# Remodelling a minibinder against an anti-sigma factor antagonist

Our target was an anti-sigma factor antagonist from an Armatimonadota bacterium, possibly one domain of the full protein.

Target sequence: MAEVSARGISAPVLSVAIVPCPKGHHLAAVSLRGELDRSNEEEARRVIDRCLSRGASSLVVDLGGLTFMDSSGINLLVRTYNTLMQRHGRLALVAPPGPVRRILEIVRLSPRVPIYNSLQHALADLGVPAPRAEPPPRPADSLHRRG

Starting binder, 63 residues: MSEFEKHLEVLKRLIEAYKNEPAEVILQLVRMYINEYVGRDEAKELYEKARKIVEELKEAQAQ

Predicted structure:
């Protein structure tokens, strides 16, 4: 359906939107649609950064409208994840089954960042206060008991 | 060896490494490589050659 045309390799068009969210939980959601690559990654980054500067500590990035994402898009998600972890926050992604979701699994972002099939499930989960940060216990880590 | 031929060899290895993924996933990986490393003049032809290799691979796997 998409025309692979002589307008360059996919003259990529990206749409970035802030999505309405339930109030009261420092929660924001951003929707990305189209193709995300180096030529337009800054647009997505700017919107995400705005959400973070307004105090979001939980962020959903909805990738369900993306048909393509390159390494610059992945790097944006990794940077966003690291920023939120440093603030003791949370990142969730929405990626229904498909190539973008499989790419996220291949690059191993998915074990660290939860991926949901729908925006509604992601928002509901992030609207609940996070449990205490508990890395998996290691056999030698009894010192880290919170008791 | 030309830049085109070097890129095609990389893509052949990439396709082989991910041969058990669905074709559309392999082609996304091919697009990611081309978008990162390949000049605009070579990109279309390189993608079409890689796509044909992926098609032949998938036909052989279905046999």
């Amino acid at each position: 359906m998409a025309e692979v045309s002589a307008r360059g390799i996919s003259a990529p068009v990206l749409s970035v939107a802030i999505v309405p969210c339930p109030k009261g939980h420092h929660l924001a959601a951003v929707s990305l649609r189209g193709e995300l690559d180096r030529s337009n990654e800054e647009e997505a980054r700017r919107v995400i950064d705005r959400c973070l500067s307004r105090g979001a500590s939980s962020l959903v990035v909805d990738l369900g409208g993306l048909t393509f994402m390159d390494s610059s898009g992945i790097n944006l998600l990794v940077r966003t994840y690291n920023t939120l972890m440093q603030r003791h926050g949370r990142l969730a992604l929405v990626a229904p089954p498909g190539p973008v979701r499989r790419i996220l699994e291949i690059v191993r972002l998915s074990p660290r960042v939860p991926i949901y099939n729908s925006l509604q499930h992601a928002l509901a989960d992030l609207g609940v206060p996070a449990p205490r940060a508990e890395p998996p216990p290691r056999p030698a880590d009894s010192l880290h008991r919170r008791g | 060896m030309s830049e085109f031929e070097k890129h095609l060899e990389v893509l052949k290895r990439l396709i082989e490494a991910y041969k058990n993924e669905p074709a559309e996933v392999i082609l996304q990986l091919v697009r990611m490589y081309i978008n990162e490393y390949v000049g605009r003049d070579e990109a279309k032809e390189l993608y079409e050659k890689a796509r044909k290799i992926v098609e032949e691979l998938k036909e052989a796997q279905a046999q």

The site combined a hydrophobic patch, formed by the target's Phe68, Pro99, Val100, Ile103 and Ile106, with charged neighbours including Glu35, Asp70 and Arg102. The binder faced it mainly with its second helix.

Every structure and binding effect here was computed rather than measured. Each variant carried replacements in the binder and was compared with the template, the best design up to that point.

## 1. p.Tyr18Phe

With p.Tyr18Phe, predicted affinity decreased sharply. Tyr18, in the first helix, had rested against the target's Ile106. Phenylalanine removed only the hydroxyl, yet no reliable complex emerged, a loss that this hydrophobic contact did not explain.

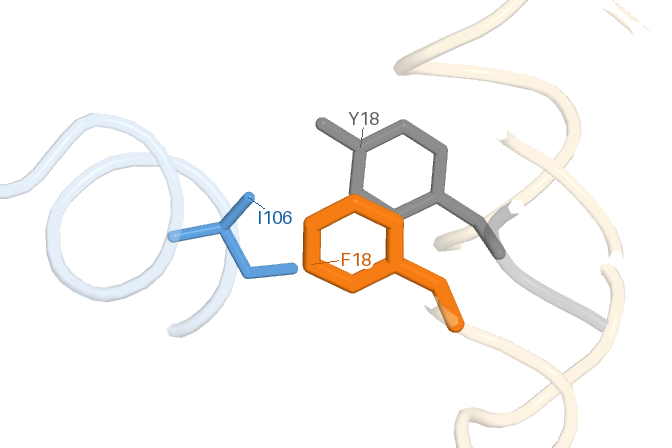
Position p.Tyr18Phe beside target Ile106, with the old side chain gray, the new one orange and target residues blue. In every panel, a dashed line is a polar contact in that particular model; the text goes by what most predictions agree on, which may be fewer bonds.

## 2. p.Glu24Ala/p.Gln28Ser/p.Glu36Lys

The combination p.Glu24Ala/p.Gln28Ser/p.Glu36Lys probably decreased predicted affinity. All three lay in the second helix. Ala24 still touched the target's Pro99. Gln28 had hydrogen-bonded to the backbone of target Thr67 and packed against Phe68, Pro99 and Ile103, but the shorter serine reached only Ile103. Lys36 gave up glutamate's bonds to target Arg38 and Ser71. Either loss could have mattered.

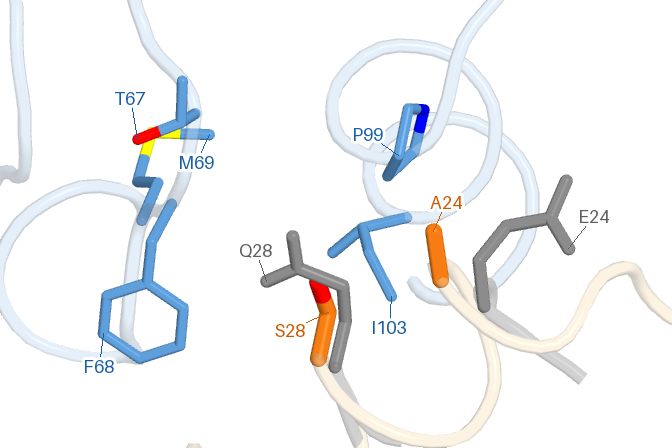
p.Gln28Ser and p.Glu24Ala near target Phe68, Pro99 and Ile103.

## 3. p.Glu21Asp

Predicted affinity decreased steeply with p.Glu21Asp. From the loop before the second helix, Glu21 had lain against the target's Arg102 and formed a salt bridge with it. The variant could not be placed with confidence. Aspartate keeps the charge but is one carbon shorter, so reach may have been the problem.

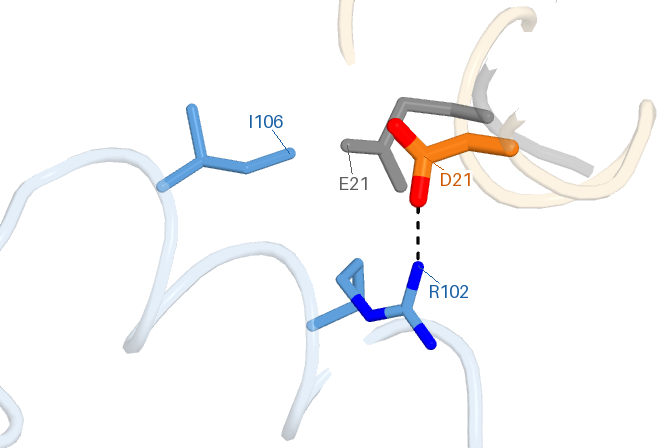
p.Glu21Asp with target Arg102 and Ile106.

## 4. p.Gln28Glu

For p.Gln28Glu, there was a large decrease in predicted affinity, and the binding mode became uncertain. Glutamate matches glutamine in size but cannot donate a side-chain hydrogen bond to the target's backbone. Burying its charge against target Phe68 and Ile103 was probably costly too.

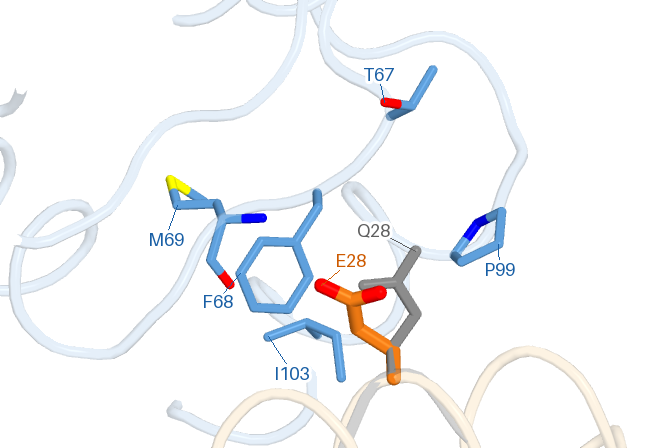
p.Gln28Glu, laid onto the template's pose, near target Thr67, Phe68 and Ile103.

## 5. p.Glu21Pro/p.Glu24Phe/p.Arg31Ala

Together, p.Glu21Pro/p.Glu24Phe/p.Arg31Ala greatly decreased predicted affinity and left no dependable model. They removed two salt bridges, from Glu21 to target Arg102 and from the second helix's Arg31 to target Glu35, and put a bulky ring where Glu24 had met target Pro99. Their effects could not be separated.

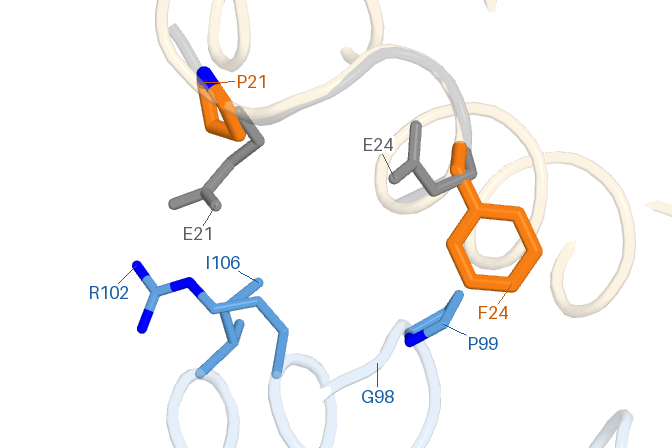
p.Glu21Pro and p.Glu24Phe, laid onto the template's pose, near target Pro99 and Arg102.

## 6. p.Glu36Lys

On its own, p.Glu36Lys increased predicted affinity. Glu36 had made a salt bridge with the target's Arg38 and a hydrogen bond to Ser71, whereas lysine merely grazed Ser71. The contacts therefore did not explain the gain, although a positive charge may have suited the nearby acidic target residues. In hindsight, variant 2's probable decline pointed to its other replacements. Lys36 entered the template.

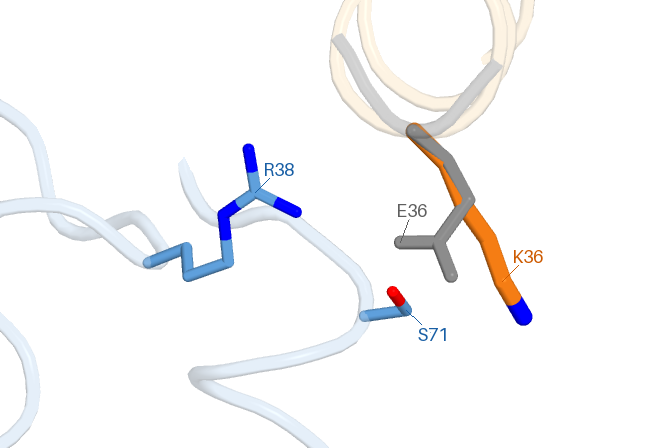
p.Glu36Lys with target Arg38 and Ser71.

## 7. p.Glu21Val/p.Leu29Phe/p.Arg31Tyr

A large decrease in predicted affinity followed p.Glu21Val/p.Leu29Phe/p.Arg31Tyr. No convincing complex was found. The side chains for both salt bridges were gone, and phenylalanine may have crowded the spot where Leu29, in the second helix, had met the target's Ile103.

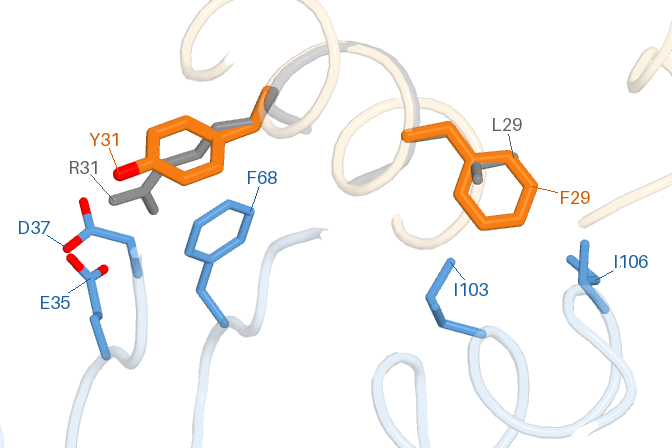
p.Leu29Phe and p.Arg31Tyr, laid onto the template's pose, near target Glu35, Phe68 and Ile103.

## 8. p.Glu42Leu

The replacement p.Glu42Leu left predicted affinity essentially unchanged. Neither side chain at this third-helix position made lasting contact with the target, which probably explained the indifference. Glu42 stayed.

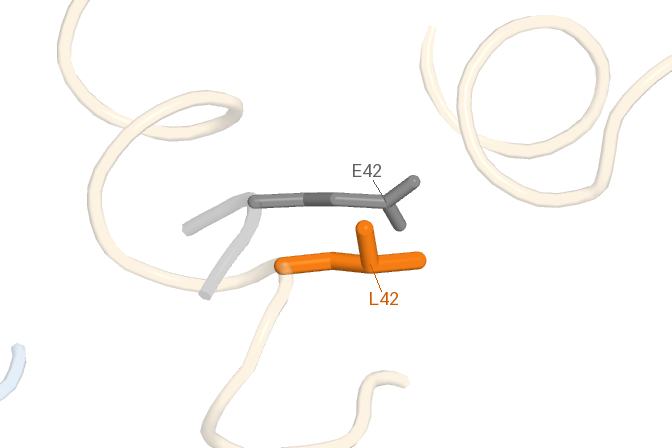
p.Glu42Leu, with no target residue close enough to draw.

## 9. p.Glu24Lys/p.Gln28Met/p.Leu29Ile

With p.Glu24Lys/p.Gln28Met/p.Leu29Ile, predicted affinity held about level. Lys24 still met the target's Pro99 despite the reversed charge, and Ile29 still met its Ile103. Met28 lost the backbone hydrogen bond but kept glutamine's packing and added target Val100, perhaps an even trade. None was adopted.

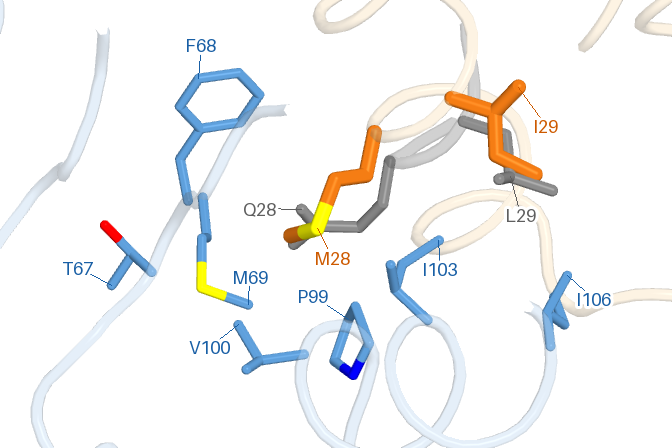
p.Gln28Met and p.Leu29Ile near target Phe68, Pro99, Val100 and Ile103.

## 10. p.Val10Ala

Predicted affinity was much the same after p.Val10Ala. This first-helix position had no persistent target contact before or after, so trimming it apparently cost the interface nothing. The template kept valine.

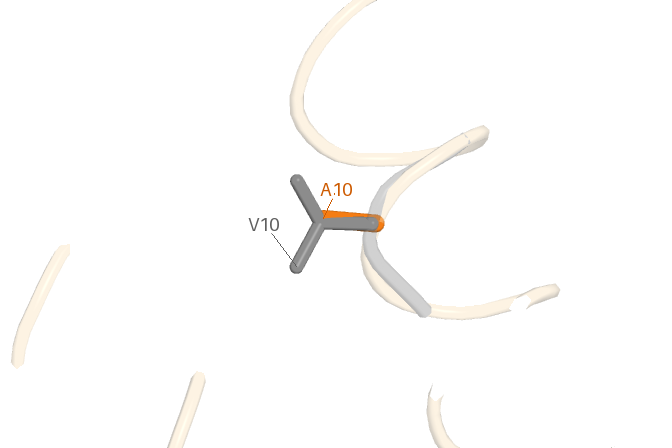
p.Val10Ala, with no target residue within drawing range.

## 11. p.Glu24Gln/p.Leu29Lys/p.Arg40Asn

The variant p.Glu24Gln/p.Leu29Lys/p.Arg40Asn showed a steep decrease in predicted affinity and had no trustworthy placement. Lys29 was the likeliest culprit, bringing charge to where leucine had covered the target's Ile103. Position 24 had seemed tolerant, and Arg40, in the third helix, had not engaged the target, but neither was tested alone.

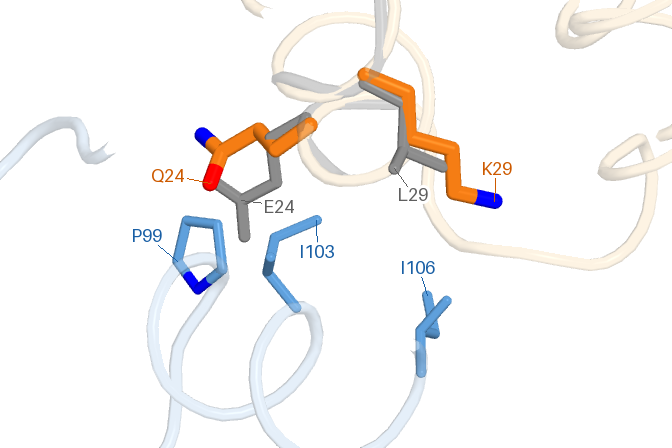
p.Leu29Lys and p.Glu24Gln, laid onto the template's pose, near target Pro99, Ile103 and Ile106.

## 12. p.Tyr18Phe

On the Lys36 template, p.Tyr18Phe decreased predicted affinity, though less severely than in variant 1. This time the ring could be seen still resting on the target's Ile106. The hydroxyl evidently contributed something that the contacts did not reveal.

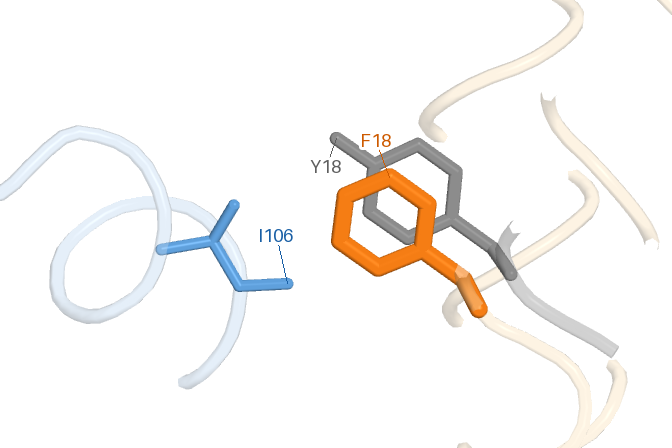
p.Tyr18Phe next to target Ile106.

## 13. p.Arg31Asn

Introducing p.Arg31Asn markedly decreased predicted affinity, leaving the complex poorly defined. Arginine had done two jobs, pairing with the target's Glu35 and lying against its Phe68. Short, neutral asparagine could form no salt bridge and probably covered less of the ring.

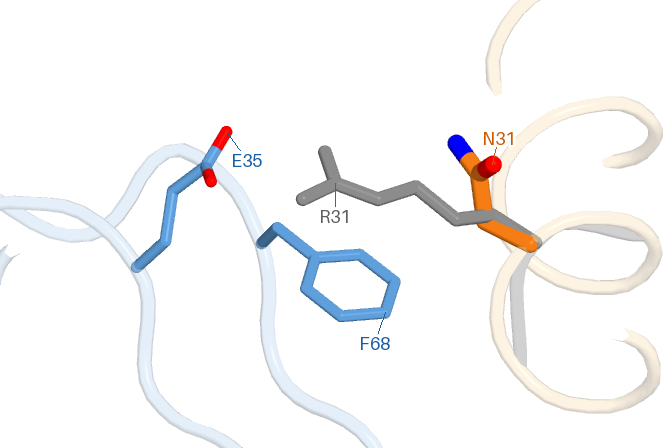
p.Arg31Asn, laid onto the template's pose, with target Glu35 and Phe68.

## 14. p.Val25Thr/p.Asn35Ser/p.Lys44Leu

Predicted affinity decreased with p.Val25Thr/p.Asn35Ser/p.Lys44Leu. In the second helix, Val25 had packed against target Pro99 and Arg102, and the more polar threonine kept only Arg102. Ser35 preserved asparagine's hydrogen bond to target Asp70 and also packed against it. Position 44, in the third helix, went from brushing target Ile9 to brushing Ser5, while the binder's Met32 picked up target Leu143. The lost proline contact was a plausible but unproven cause.

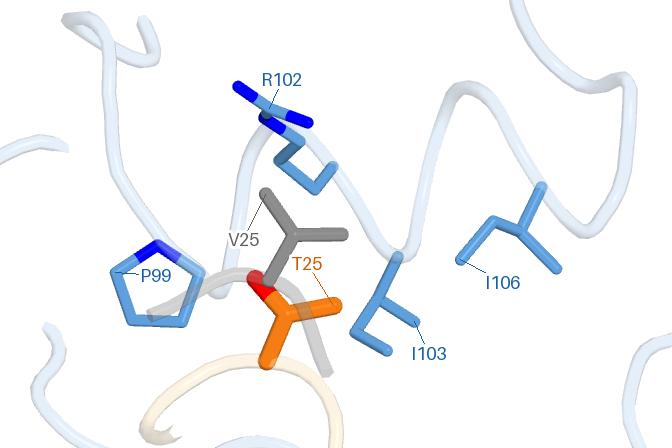
p.Val25Thr near target Pro99, Arg102 and Ile103.

## 15. p.Arg31His

With p.Arg31His came a large decrease in predicted affinity. Again no clear binding mode emerged. Histidine offers a ring for the target's Phe68 but is shorter than arginine and mostly uncharged, so it probably could not sustain the bridge to target Glu35.

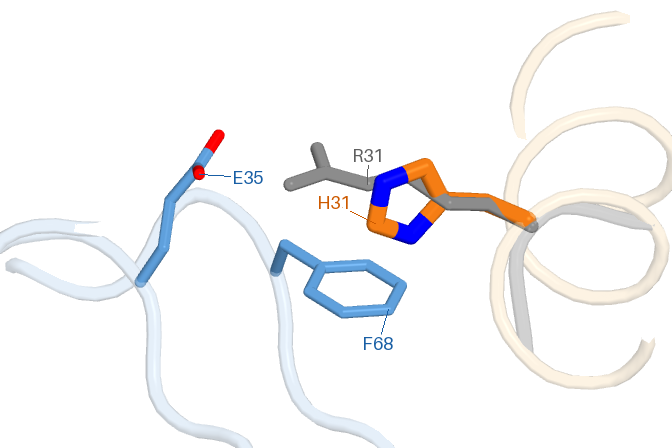
p.Arg31His, laid onto the template's pose, beside target Glu35 and Phe68.

## 16. p.Tyr18Phe/p.Glu21Asp/p.Arg31Gln

Combining p.Tyr18Phe/p.Glu21Asp/p.Arg31Gln strongly decreased predicted affinity and gave no reliable structure. The first two had each been harmful alone, and glutamine removed the charge facing the target's Glu35. Its own share of the loss remained unknown.

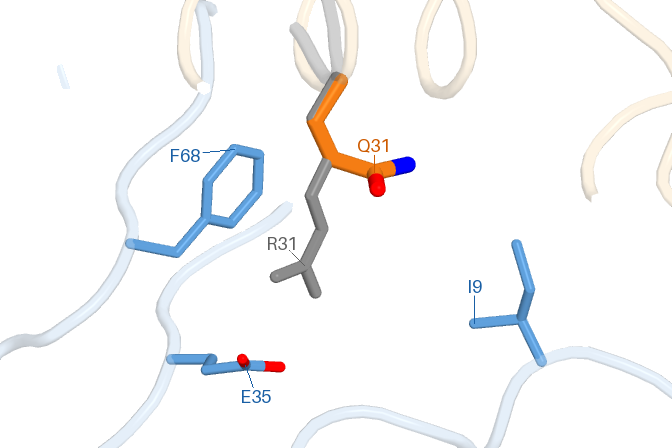
p.Arg31Gln, laid onto the template's pose, near target Glu35 and Phe68.

## 17. p.Gln28His/p.Gly39Ser/p.Ala50Gly

For p.Gln28His/p.Gly39Ser/p.Ala50Gly, predicted affinity increased. His28 hydrogen-bonded to the backbone of target Met69 instead of Thr67, kept Phe68 and Ile103, and exchanged Pro99 for Val100. Its ring may have suited this spot by combining packing with hydrogen bonding. Positions 39, in a loop, and 50, in the third helix, made no stable target contact before or after. Histidine was thus the likely contributor, though never isolated. All three joined the template.

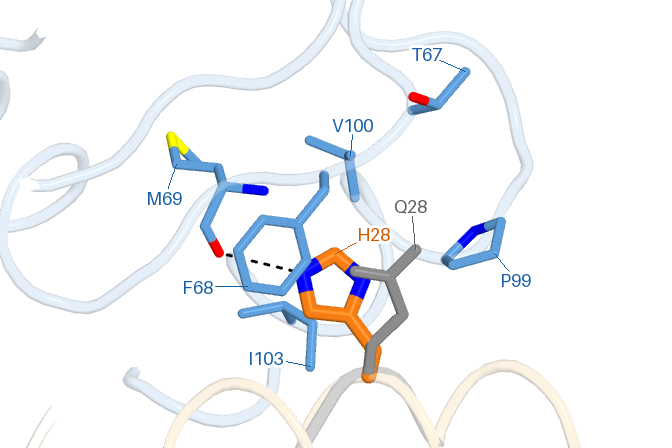
p.Gln28His among target Thr67, Phe68, Met69, Val100 and Ile103.

## 18. p.Glu21Tyr/p.Met32His/p.Lys36Pro

Predicted affinity decreased drastically with p.Glu21Tyr/p.Met32His/p.Lys36Pro, and the binder could not be confidently positioned. Tyrosine removed the charge paired with target Arg102. Histidine displaced a flexible methionine that had spanned target Phe68, Asp70 and Ile103, and proline may have distorted the second helix's end. Any of these could have contributed.

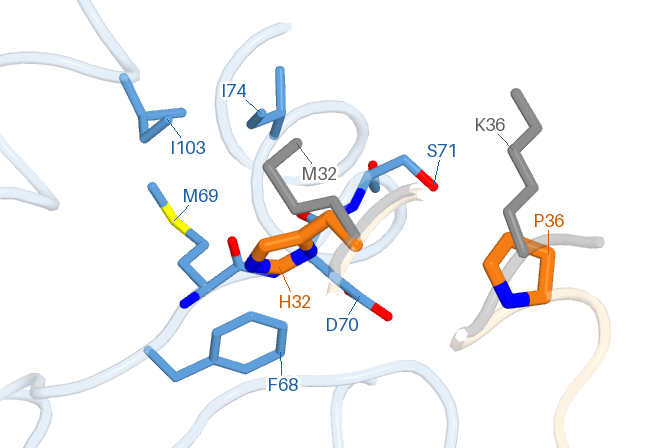
p.Met32His and p.Lys36Pro, laid onto the template's pose, near target Phe68, Asp70, Ser71 and Ile103.

## What the target wanted

The best design was variant 17, carrying p.Gln28His/p.Glu36Lys/p.Gly39Ser/p.Ala50Gly relative to the start. Its predicted affinity had increased greatly overall, and its interface was confidently modelled.

Final binder: MSEFEKHLEVLKRLIEAYKNEPAEVILHLVRMYINKYVSRDEAKELYEKGRKIVEELKEAQAQ

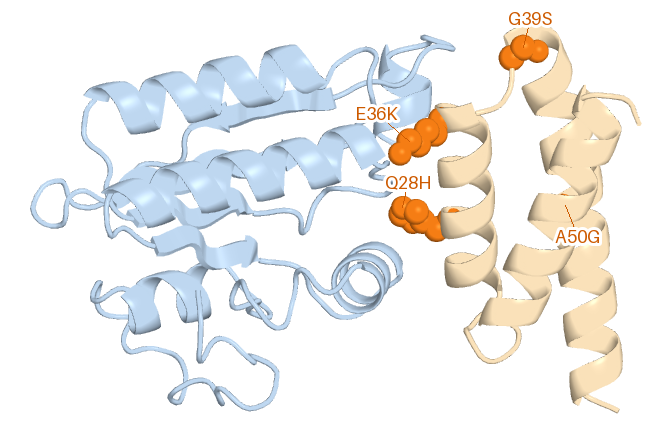
The final complex, with the target pale blue, the binder pale orange and side chains differing from the start as orange spheres.

The predictions favored a hydrophobic centre flanked by two long, charged side chains: the binder's Glu21 for target Arg102, and its Arg31 for target Glu35 and Phe68. Between them, binder Val25, Leu29 and Met32 covered the patch around target Pro99, Phe68 and Ile103, while Tyr18 was preferred to phenylalanine against target Ile106.

At binder position 28, the models favored an uncharged side chain large enough to pack, with histidine also reaching the target's backbone. Position 24 appeared more permissive, and lysine was preferred to glutamate at 36 for reasons the contacts left open. The predictions argued against shortening or neutralizing either salt-bridge partner, against a negative charge at 28 and, less conclusively, against serine at 28 or polar side chains at 25, 29 and 32.